# Side-chain changes in a minibinder against bacterial cytosine deaminase

The target was a bacterial cytosine deaminase: MSGTLSDQHLLAEALEEARKGVASGGMPFGAVLVIGDRIVSRGHNRQIQDGDFLAHAEMTCLGAFLKSHPGPLKGDVVLAATEAPCPMCAGAAIVAGVSRIVIGETHHYSGAHDWLQTQEVELAVYQDPACIDLVTEFRRDHADRWNRFSAG

The starting design was a 64-residue minibinder: MSRTIIYDPNGKPSAVEIRDKDVGAVVINMPETPISLEELIKRAEEEFAKKRREYERRKHLGER

Structure prediction before any mutation:
């Protein structure tokens, strides 16, 4: 039976990471890294938990894998993120060799979309209601945290 | 050159954009009677190829 992972599945996995981040007192952002048909890494924003202002979900996810798999990565490498990547994370994805970025939502933040369009990368831009709703609820319930740690 | 597939909130393709820093961009929206994503991409690639040919013609003739 097929082992092919859909974008919706990848976003659901990234969303679970985001929820773990929120449950541990952090920001509501998650990401997964896929090579072939396998999720090879996961991560969530750890700016608060680790005291590391640069610890965006994408950075955590990419960094965890690249420590034991020095880049650049080759082939069909997909990064799925619940929120559009900021300029830092977009640059990291390109340097790491990500060939396709799956974006859960751009309602709250559009990220580095224009810059990514100048790069050799495919973008899949969704407006996934669960990704949008997580951030909407977070902004309602944790406005002070959002104002300090969000990119937008 | 970059290809972006834009999806609506229900997860259905709504547009394909092809962008190049020199040639420019084309955007093909999903028609009211939906077609497959493969066909939508094909239409975007065809329109972009027309745009690229015009760019190369103007560049070859020294146009600005």
């Amino acid at each position: 039976m097929s082992g092919t992972l859909s974008d919706q599945h990848l976003l659901a996995e990234a969303l679970e990471e985001a929820r773990k981040g929120v449950a541990s007192g952090g920001m509501p952002f998650g990401a997964v890294l896929v090579i072939g048909d396998r999720i090879v890494s996961r991560g969530h924003n750890r700016q608060i938990q680790d005291g590391d202002f640069l610890a965006h979900a994408e950075m955590t996810c990419l960094g965890a894998f690249l420590k034991s798999h020095p880049g650049p990565l080759k082939g069909d490498v997909v990064l799925a993120a619940t929120e559009a990547p900021c300029p830092m994370c977009a640059g990291a994805a390109i340097v790491a060799g990500v060939s396709r970025i799956v974006i859960g939502e751009t309602h709250h933040y559009s990220g580095a979309h224009d810059w990514l369009q100048t790069q050799e990368v495919e973008l899949a831009v969704y407006q996934d209601p669960a990704c949008i709703d997580l951030v909407t609820e977070f902004r309602r319930d944790h406005a002070d945290r959002w104002n300090r740690f969000s990119a937008g | 050159m970059s290809r972006t597939i834009i999806y609506d909130p229900n997860g259905k393709p709504s547009a394909v954009e092809i962008r190049d820093k020199d040639v420019g961009a084309v955007v093909i929206n999903m028609p009211e009677t939906p077609i497959s994503l493969e066909e939508l991409i094909k239409r975007a690639e065809e329109e972009f190829a027309k745009k690229r040919r015009e760019y190369e013609r103007r560049k070859h003739l020294g146009e600005r």

All structures and binding outcomes described here were computed, and none was measured.

The site centred on a target strand, Glu122 to Val125, and the helix and loop preceding it. The binder's first strand ran alongside, its Arg3, Ile5 and Tyr7 pairing backbone to backbone with target Leu123 and Val125. Binder Ser2, Thr4, Glu17 and Arg19 gathered around Gln117 on the target helix.

## Step 1: Arg3→Asn

What Arg3→Asn produced was weaker predicted binding than the starting design, which remained the baseline. In the binder's first strand, Arg3 had formed a salt bridge with target Glu122. The variant could not be placed reliably, but a short, neutral asparagine presumably could not replace that charge pairing.

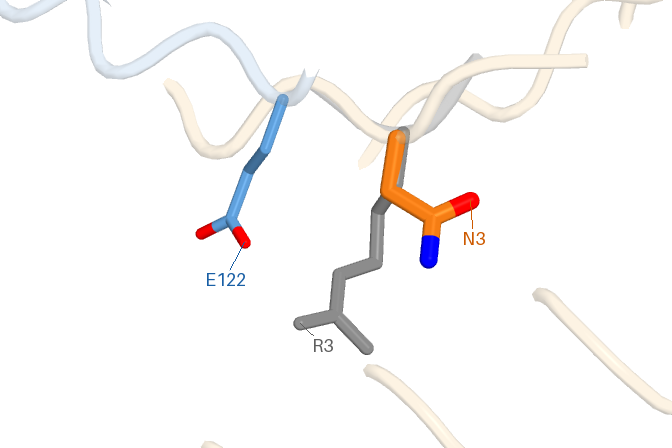
Arg3→Asn beside target Glu122, with the old side chain in gray, the new one in orange and the target in blue. In every panel, a dashed line is a polar contact in that particular model; the description keeps to bonds found in a majority of the models.

## Step 2: Ser2→Asn, Gly11→Asn and Glu17→His

Together, Ser2→Asn, Gly11→Asn and Glu17→His appeared to improve modelled binding, and the variant became the baseline. Binder Ser2 had hydrogen-bonded to the backbone of target Val121; the longer asparagine amide also reached the backbone of Leu116 and Gln119.

In a binder loop, Asn11 lay against and hydrogen-bonded to target Gln8, which glycine had only grazed. On the second strand, His17 gave up the glutamate's hydrogen bond to target Gln117. Binder Ile6 also settled against target Val125. This step alone could not apportion the gain.

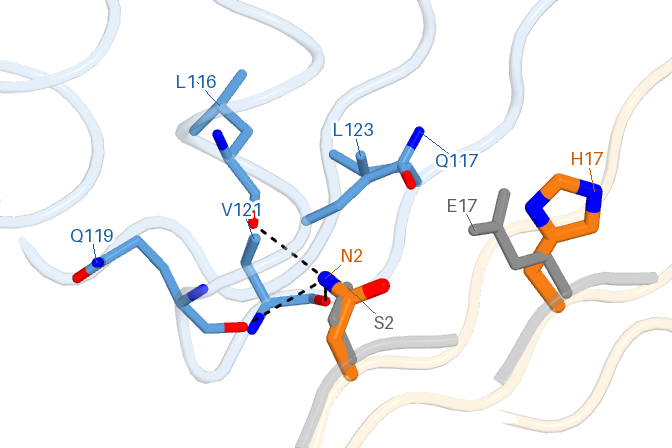
Ser2→Asn and Glu17→His with target Leu116, Gln117, Gln119, Val121 and Leu123.

## Step 3: Ile6→Thr, Tyr7→Val and Arg19→Met

For the variant with Ile6→Thr, Tyr7→Val and Arg19→Met, predicted binding was far worse, and the baseline stood. Binder Ile6 had touched target Val125, Tyr7 had covered target Ala124 to Tyr126, and Arg19 had hydrogen-bonded to target Gln117. No dependable pose emerged. Reduced nonpolar surface and the loss of a hydrogen-bond donor could both have contributed.

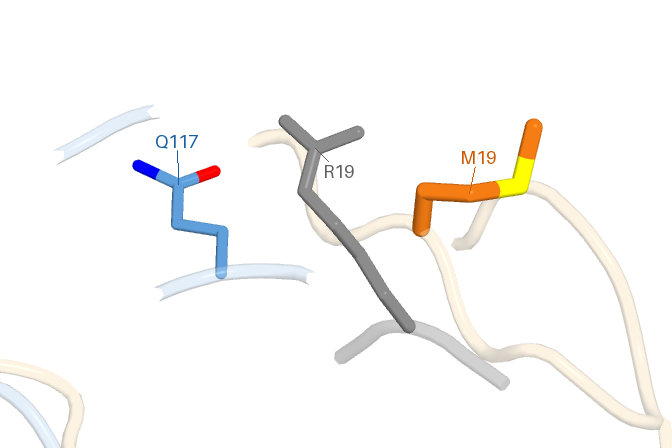
Arg19→Met near target Gln117, with the variant laid onto the baseline's pose.

## Step 4: Asn2→Glu, Tyr7→Trp and Arg19→Leu

With Asn2→Glu, Tyr7→Trp and Arg19→Leu in place, the binder was expected to bind far worse, and none was kept. Its placement was uncertain, so the causes are inferred. Glutamate cannot donate hydrogen bonds to the target backbone as asparagine can, leucine cannot hydrogen-bond to target Gln117, and tryptophan may have fitted the target strand less well than tyrosine.

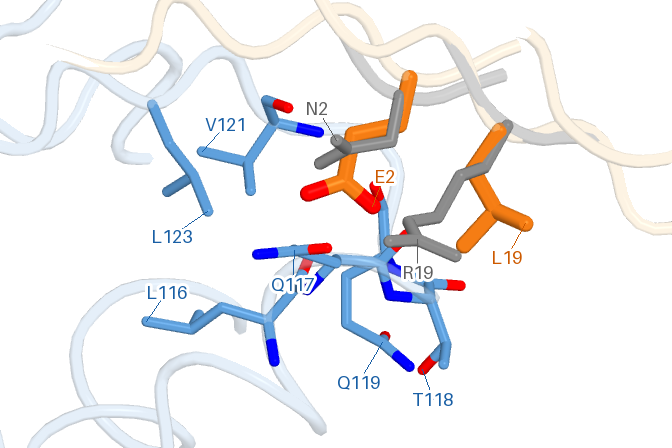
Asn2→Glu and Arg19→Leu superimposed on the baseline's pose, with target Leu116 to Gln119, Val121 and Leu123.

## Step 5: Arg19→Tyr

Compared with the baseline, Arg19→Tyr ranked lower for predicted binding and was dropped. From the binder's second strand, arginine had both leaned on and hydrogen-bonded to target Gln117. Tyrosine rested against target Thr118 instead, suggesting that a rigid ring could not follow the flexible arginine's path.

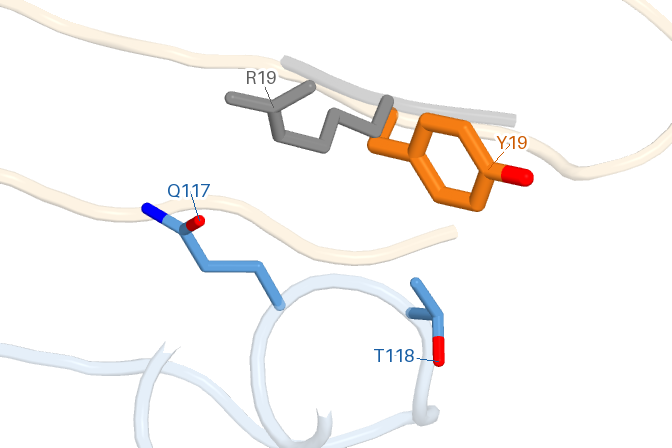
Arg19→Tyr with target Gln117 and Thr118.

## Step 6: Ile6→Leu

Ile6→Leu produced tighter computed binding and was carried into the baseline. Both side chains sat against target Val125, so the contacts did not explain the gain. Moving the branch point away from the binder's backbone may have eased the fit.

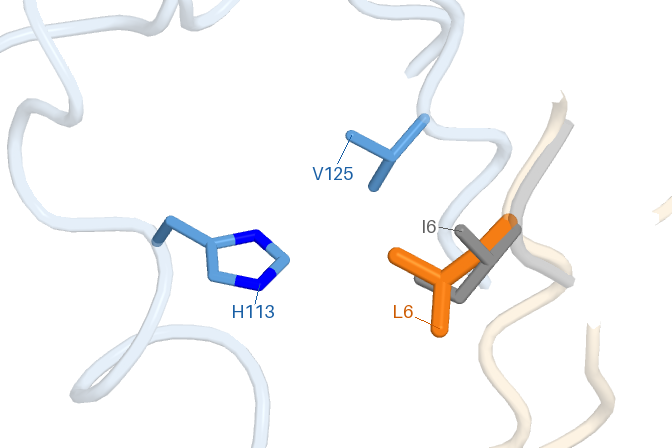
Ile6→Leu with target His113 and Val125.

## Step 7: Asn2→Ser

Asn2→Ser appeared to impair predicted binding, so asparagine stayed. Serine retained the hydrogen bond to the backbone of target Val121 but lost those to Leu116 and Gln119, and binder Tyr7 lost its packing against target Val125. This reversal isolated one change from step 2 and supported a contribution from Asn2, probably through the reach of its amide.

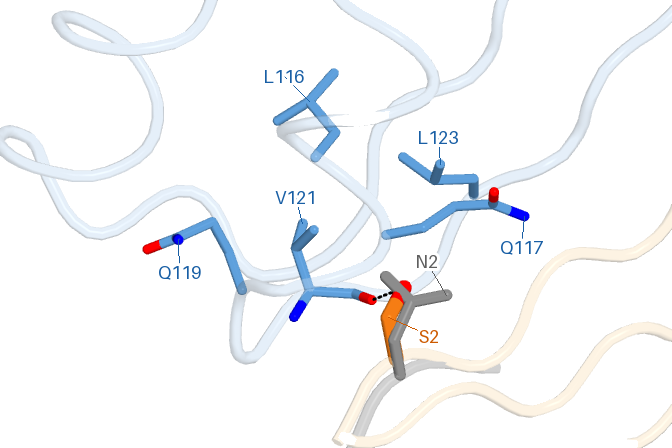
Asn2→Ser with target Leu116, Gln117, Gln119, Val121 and Leu123.

## Step 8: Tyr7→Met

For the Tyr7→Met variant, the modelled interface bound far worse, and tyrosine was retained. Methionine preserved the backbone pairing with target Val125 and the contact with Tyr126, but no longer packed against Ala124 or Val125. A slim, flexible chain seemed a poor substitute for a flat ring lying across the target strand.

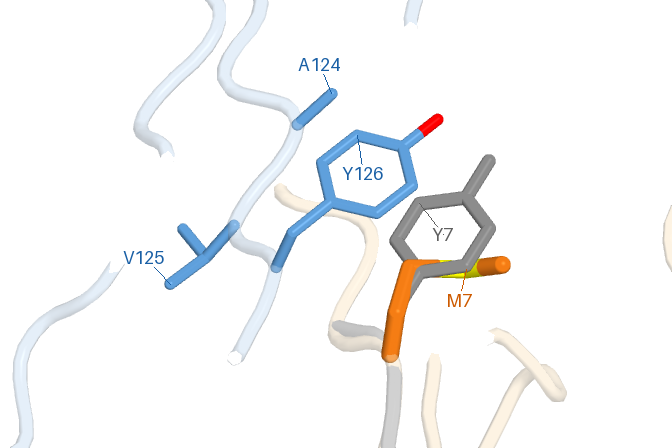
Tyr7→Met with target Ala124, Val125 and Tyr126.

## Step 9: Arg19→Gly

With Arg19→Gly in place, the binder was predicted to bind far worse, leaving the baseline unchanged. In this baseline, Arg19 lay against target Gln117 without the earlier hydrogen bond. The variant had no trustworthy pose. Removing the side chain would forfeit that contact, and glycine may also have loosened the binder's second strand.

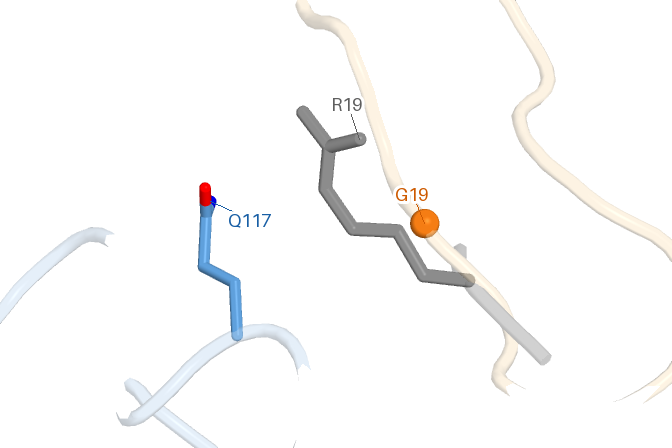
Arg19→Gly near target Gln117, overlaid on the baseline's pose.

## Step 10: Arg3→Lys, Leu6→Ala and Ile28→Ser

Against the baseline, the combination of Arg3→Lys, Leu6→Ala and Ile28→Ser ranked far lower for computed binding and was discarded. Its position on the target was unresolved. Lysine kept the charge that had paired with target Glu122, though with different geometry, while alanine offered less surface to target Val125. Ile28, in the binder's third strand, had no consistent target contact, so any effect there may have come through the fold.

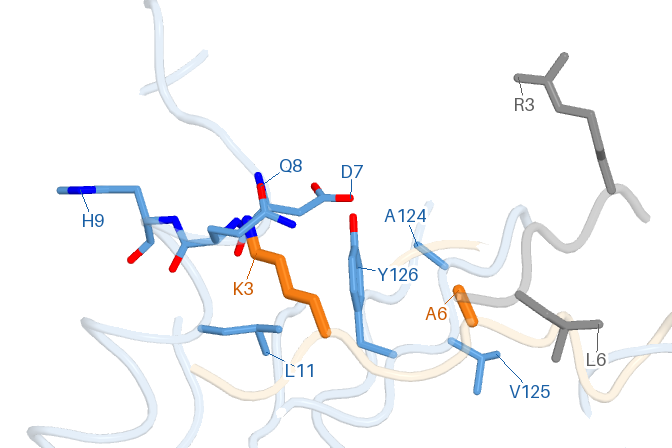
Arg3→Lys and Leu6→Ala laid onto the baseline's pose, with target Asp7 to His9, Leu11 and Ala124 to Tyr126.

## Step 11: Ile5→Val, Arg19→Ser and Lys21→Pro

What Ile5→Val, Arg19→Ser and Lys21→Pro produced was far weaker predicted binding, and the baseline held. Binder Val5 maintained the backbone pairing with target Leu123 and Val125. Ser19 exchanged packing against target Gln117 for a hydrogen bond to its backbone. In a binder loop, Pro21 brushed target Thr118, where lysine had made no lasting contact. A cost from losing Arg19 would agree with steps 5 and 9, but the changes were not separated.

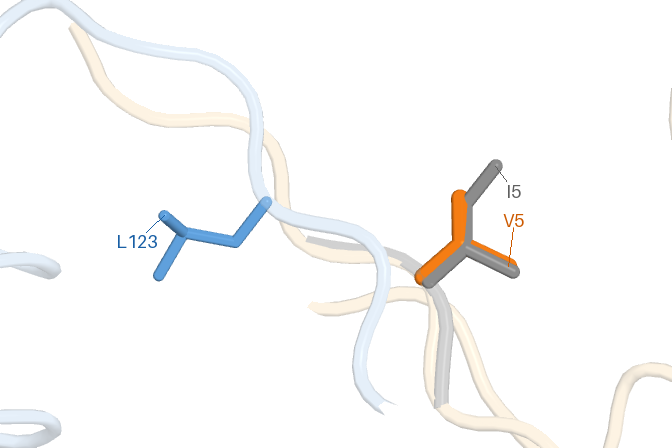
Ile5→Val with target Leu123.

## Step 12: Tyr7→Trp

On its own, Tyr7→Trp appeared to impair modelled binding and was not adopted. Tryptophan kept the backbone pairing and still lay against target Val125 and Tyr126, but lost Ala124. The penalty was smaller than with methionine, consistent with an aromatic ring preserving more of tyrosine's fit.

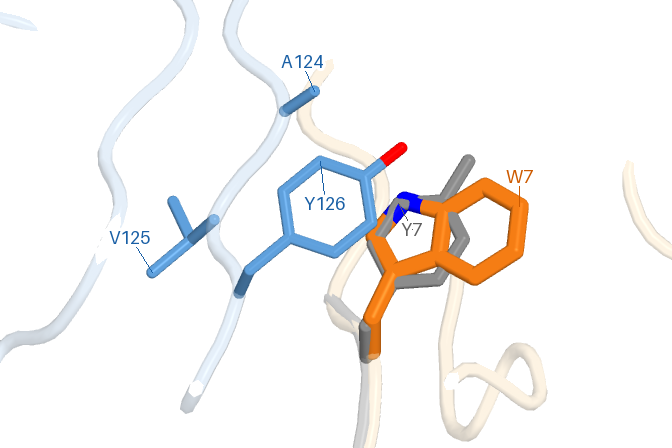
Tyr7→Trp with target Ala124, Val125 and Tyr126.

## Step 13: Tyr7→Glu

For the Tyr7→Glu variant, computed binding was far worse, and tyrosine again stayed. No reliable arrangement of the complex was found. A carboxylate would probably be costly to bury over target Ala124 to Tyr126, and would supply little of the ring's packing surface.

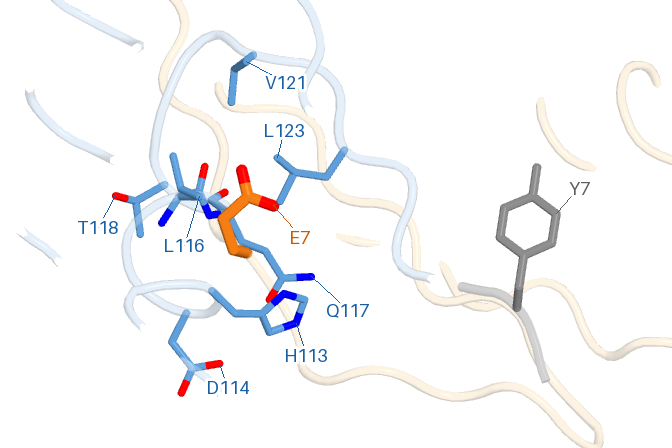
Tyr7→Glu superimposed on the baseline's pose, with target His113, Asp114, Leu116 to Thr118, Val121 and Leu123.

## Step 14: Asn2→Asp, Arg3→Ala and His17→Arg

Carrying Asn2→Asp, Arg3→Ala and His17→Arg, the binder was expected to bind far worse, and all were set aside. The pose was too uncertain to interpret. Aspartate lacks the amide donor that suited the target backbone, and alanine cannot form a salt bridge with target Glu122. Binder His17 had only skimmed target Gln117, and the effect of arginine there remained unknown.

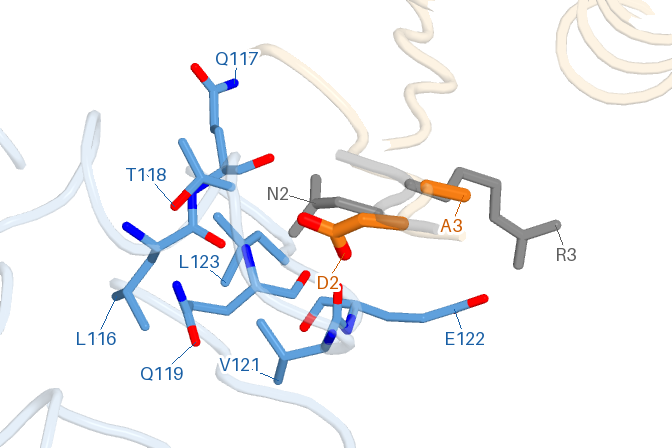
Asn2→Asp and Arg3→Ala overlaid on the baseline's pose, with target Leu116 to Gln119 and Val121 to Leu123.

## Step 15: Asn2→Thr

Set against the baseline, Asn2→Thr ranked far lower for predicted binding and was dropped. Threonine hydrogen-bonded to the backbone of target Leu116, Gln117 and Gln119 and touched Gln117, Val121 and Leu123, so the contacts did not readily explain so large a fall. It did lack the hydrogen bond to target Val121 shared by serine and asparagine, and its branched shape may have fitted awkwardly.

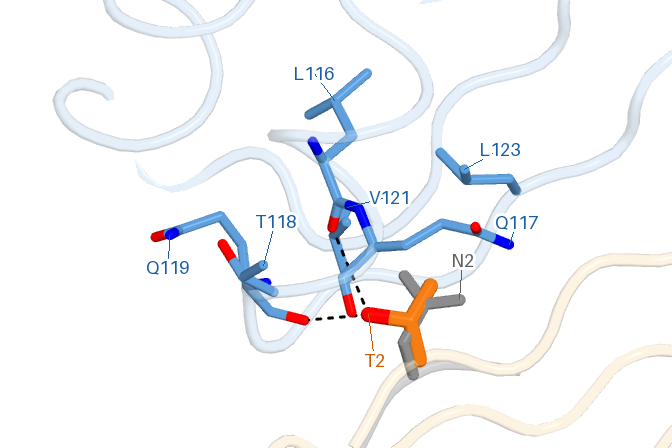
Asn2→Thr with target Leu116 to Gln119, Val121 and Leu123.

## Step 16: Ile5→Val, Leu6→Tyr and His17→Glu

Ile5→Val, Leu6→Tyr and His17→Glu together produced tighter predicted binding and entered the baseline. Binder Tyr6 kept leucine's contact with target Val125, while also lying against His113 and hydrogen-bonding to His113 and Gln117. A ring tipped with a hydroxyl seemed well suited to spanning the target's strand and helix.

Binder Glu17 recovered its hydrogen bond to target Gln117, and Val5 left the backbone pairing intact. Both Tyr6 and Glu17 plausibly helped, but neither was tested alone.

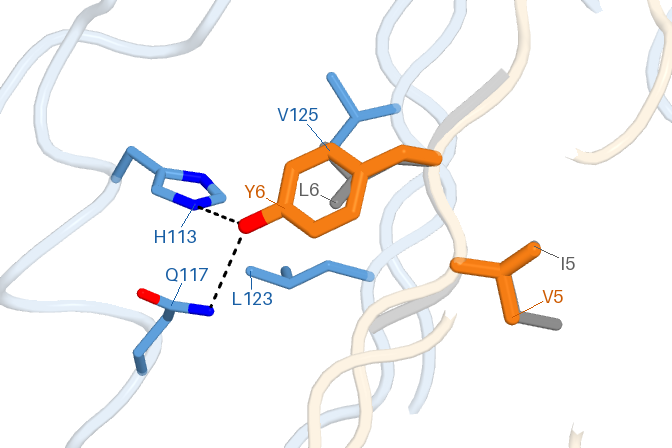
Ile5→Val and Leu6→Tyr with target His113, Gln117, Leu123 and Val125.

## The final design and what the predictions favored

The best design overall came from step 16: MNRTVYYDPNNKPSAVEIRDKDVGAVVINMPETPISLEELIKRAEEEFAKKRREYERRKHLGER

It differed from the start by Ser2→Asn, Ile5→Val, Ile6→Tyr and Gly11→Asn. It ranked far higher for predicted binding, and its interface was modelled with confidence.

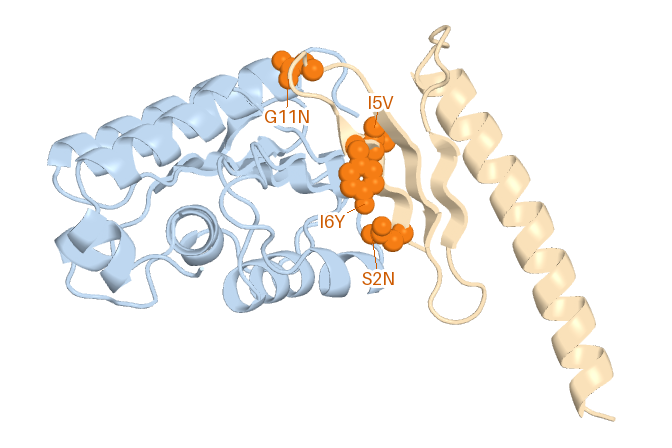
The whole final complex, with the target in pale blue, the binder in pale orange and side chains that differ from the start as orange spheres.

The predictions favored a binder strand paired with target Leu123 and Val125 through the backbone of binder positions 3, 5 and 7. Single changes gave the clearest support to asparagine at binder position 2, bonding to the target backbone where the helix ends; arginine at 3, opposite target Glu122; tyrosine at 7, across target Ala124 to Tyr126; and arginine at 19, against target Gln117.

At binder position 6, leucine was preferred to isoleucine against target Val125. Tyrosine there, valine at 5, asparagine at 11 and glutamate at 17 belonged to favored combinations, with their individual contributions unresolved.

The predictions argued against serine or threonine at binder position 2, asparagine at 3, methionine, glutamate or even tryptophan at 7, and tyrosine or glycine at 19. Acidic residues at position 2 also fared poorly, though only alongside other changes. Several lower-ranked variants kept their backbone pairing, so strong predicted binding also seemed to require side chains matched to the target's shape and polar groups.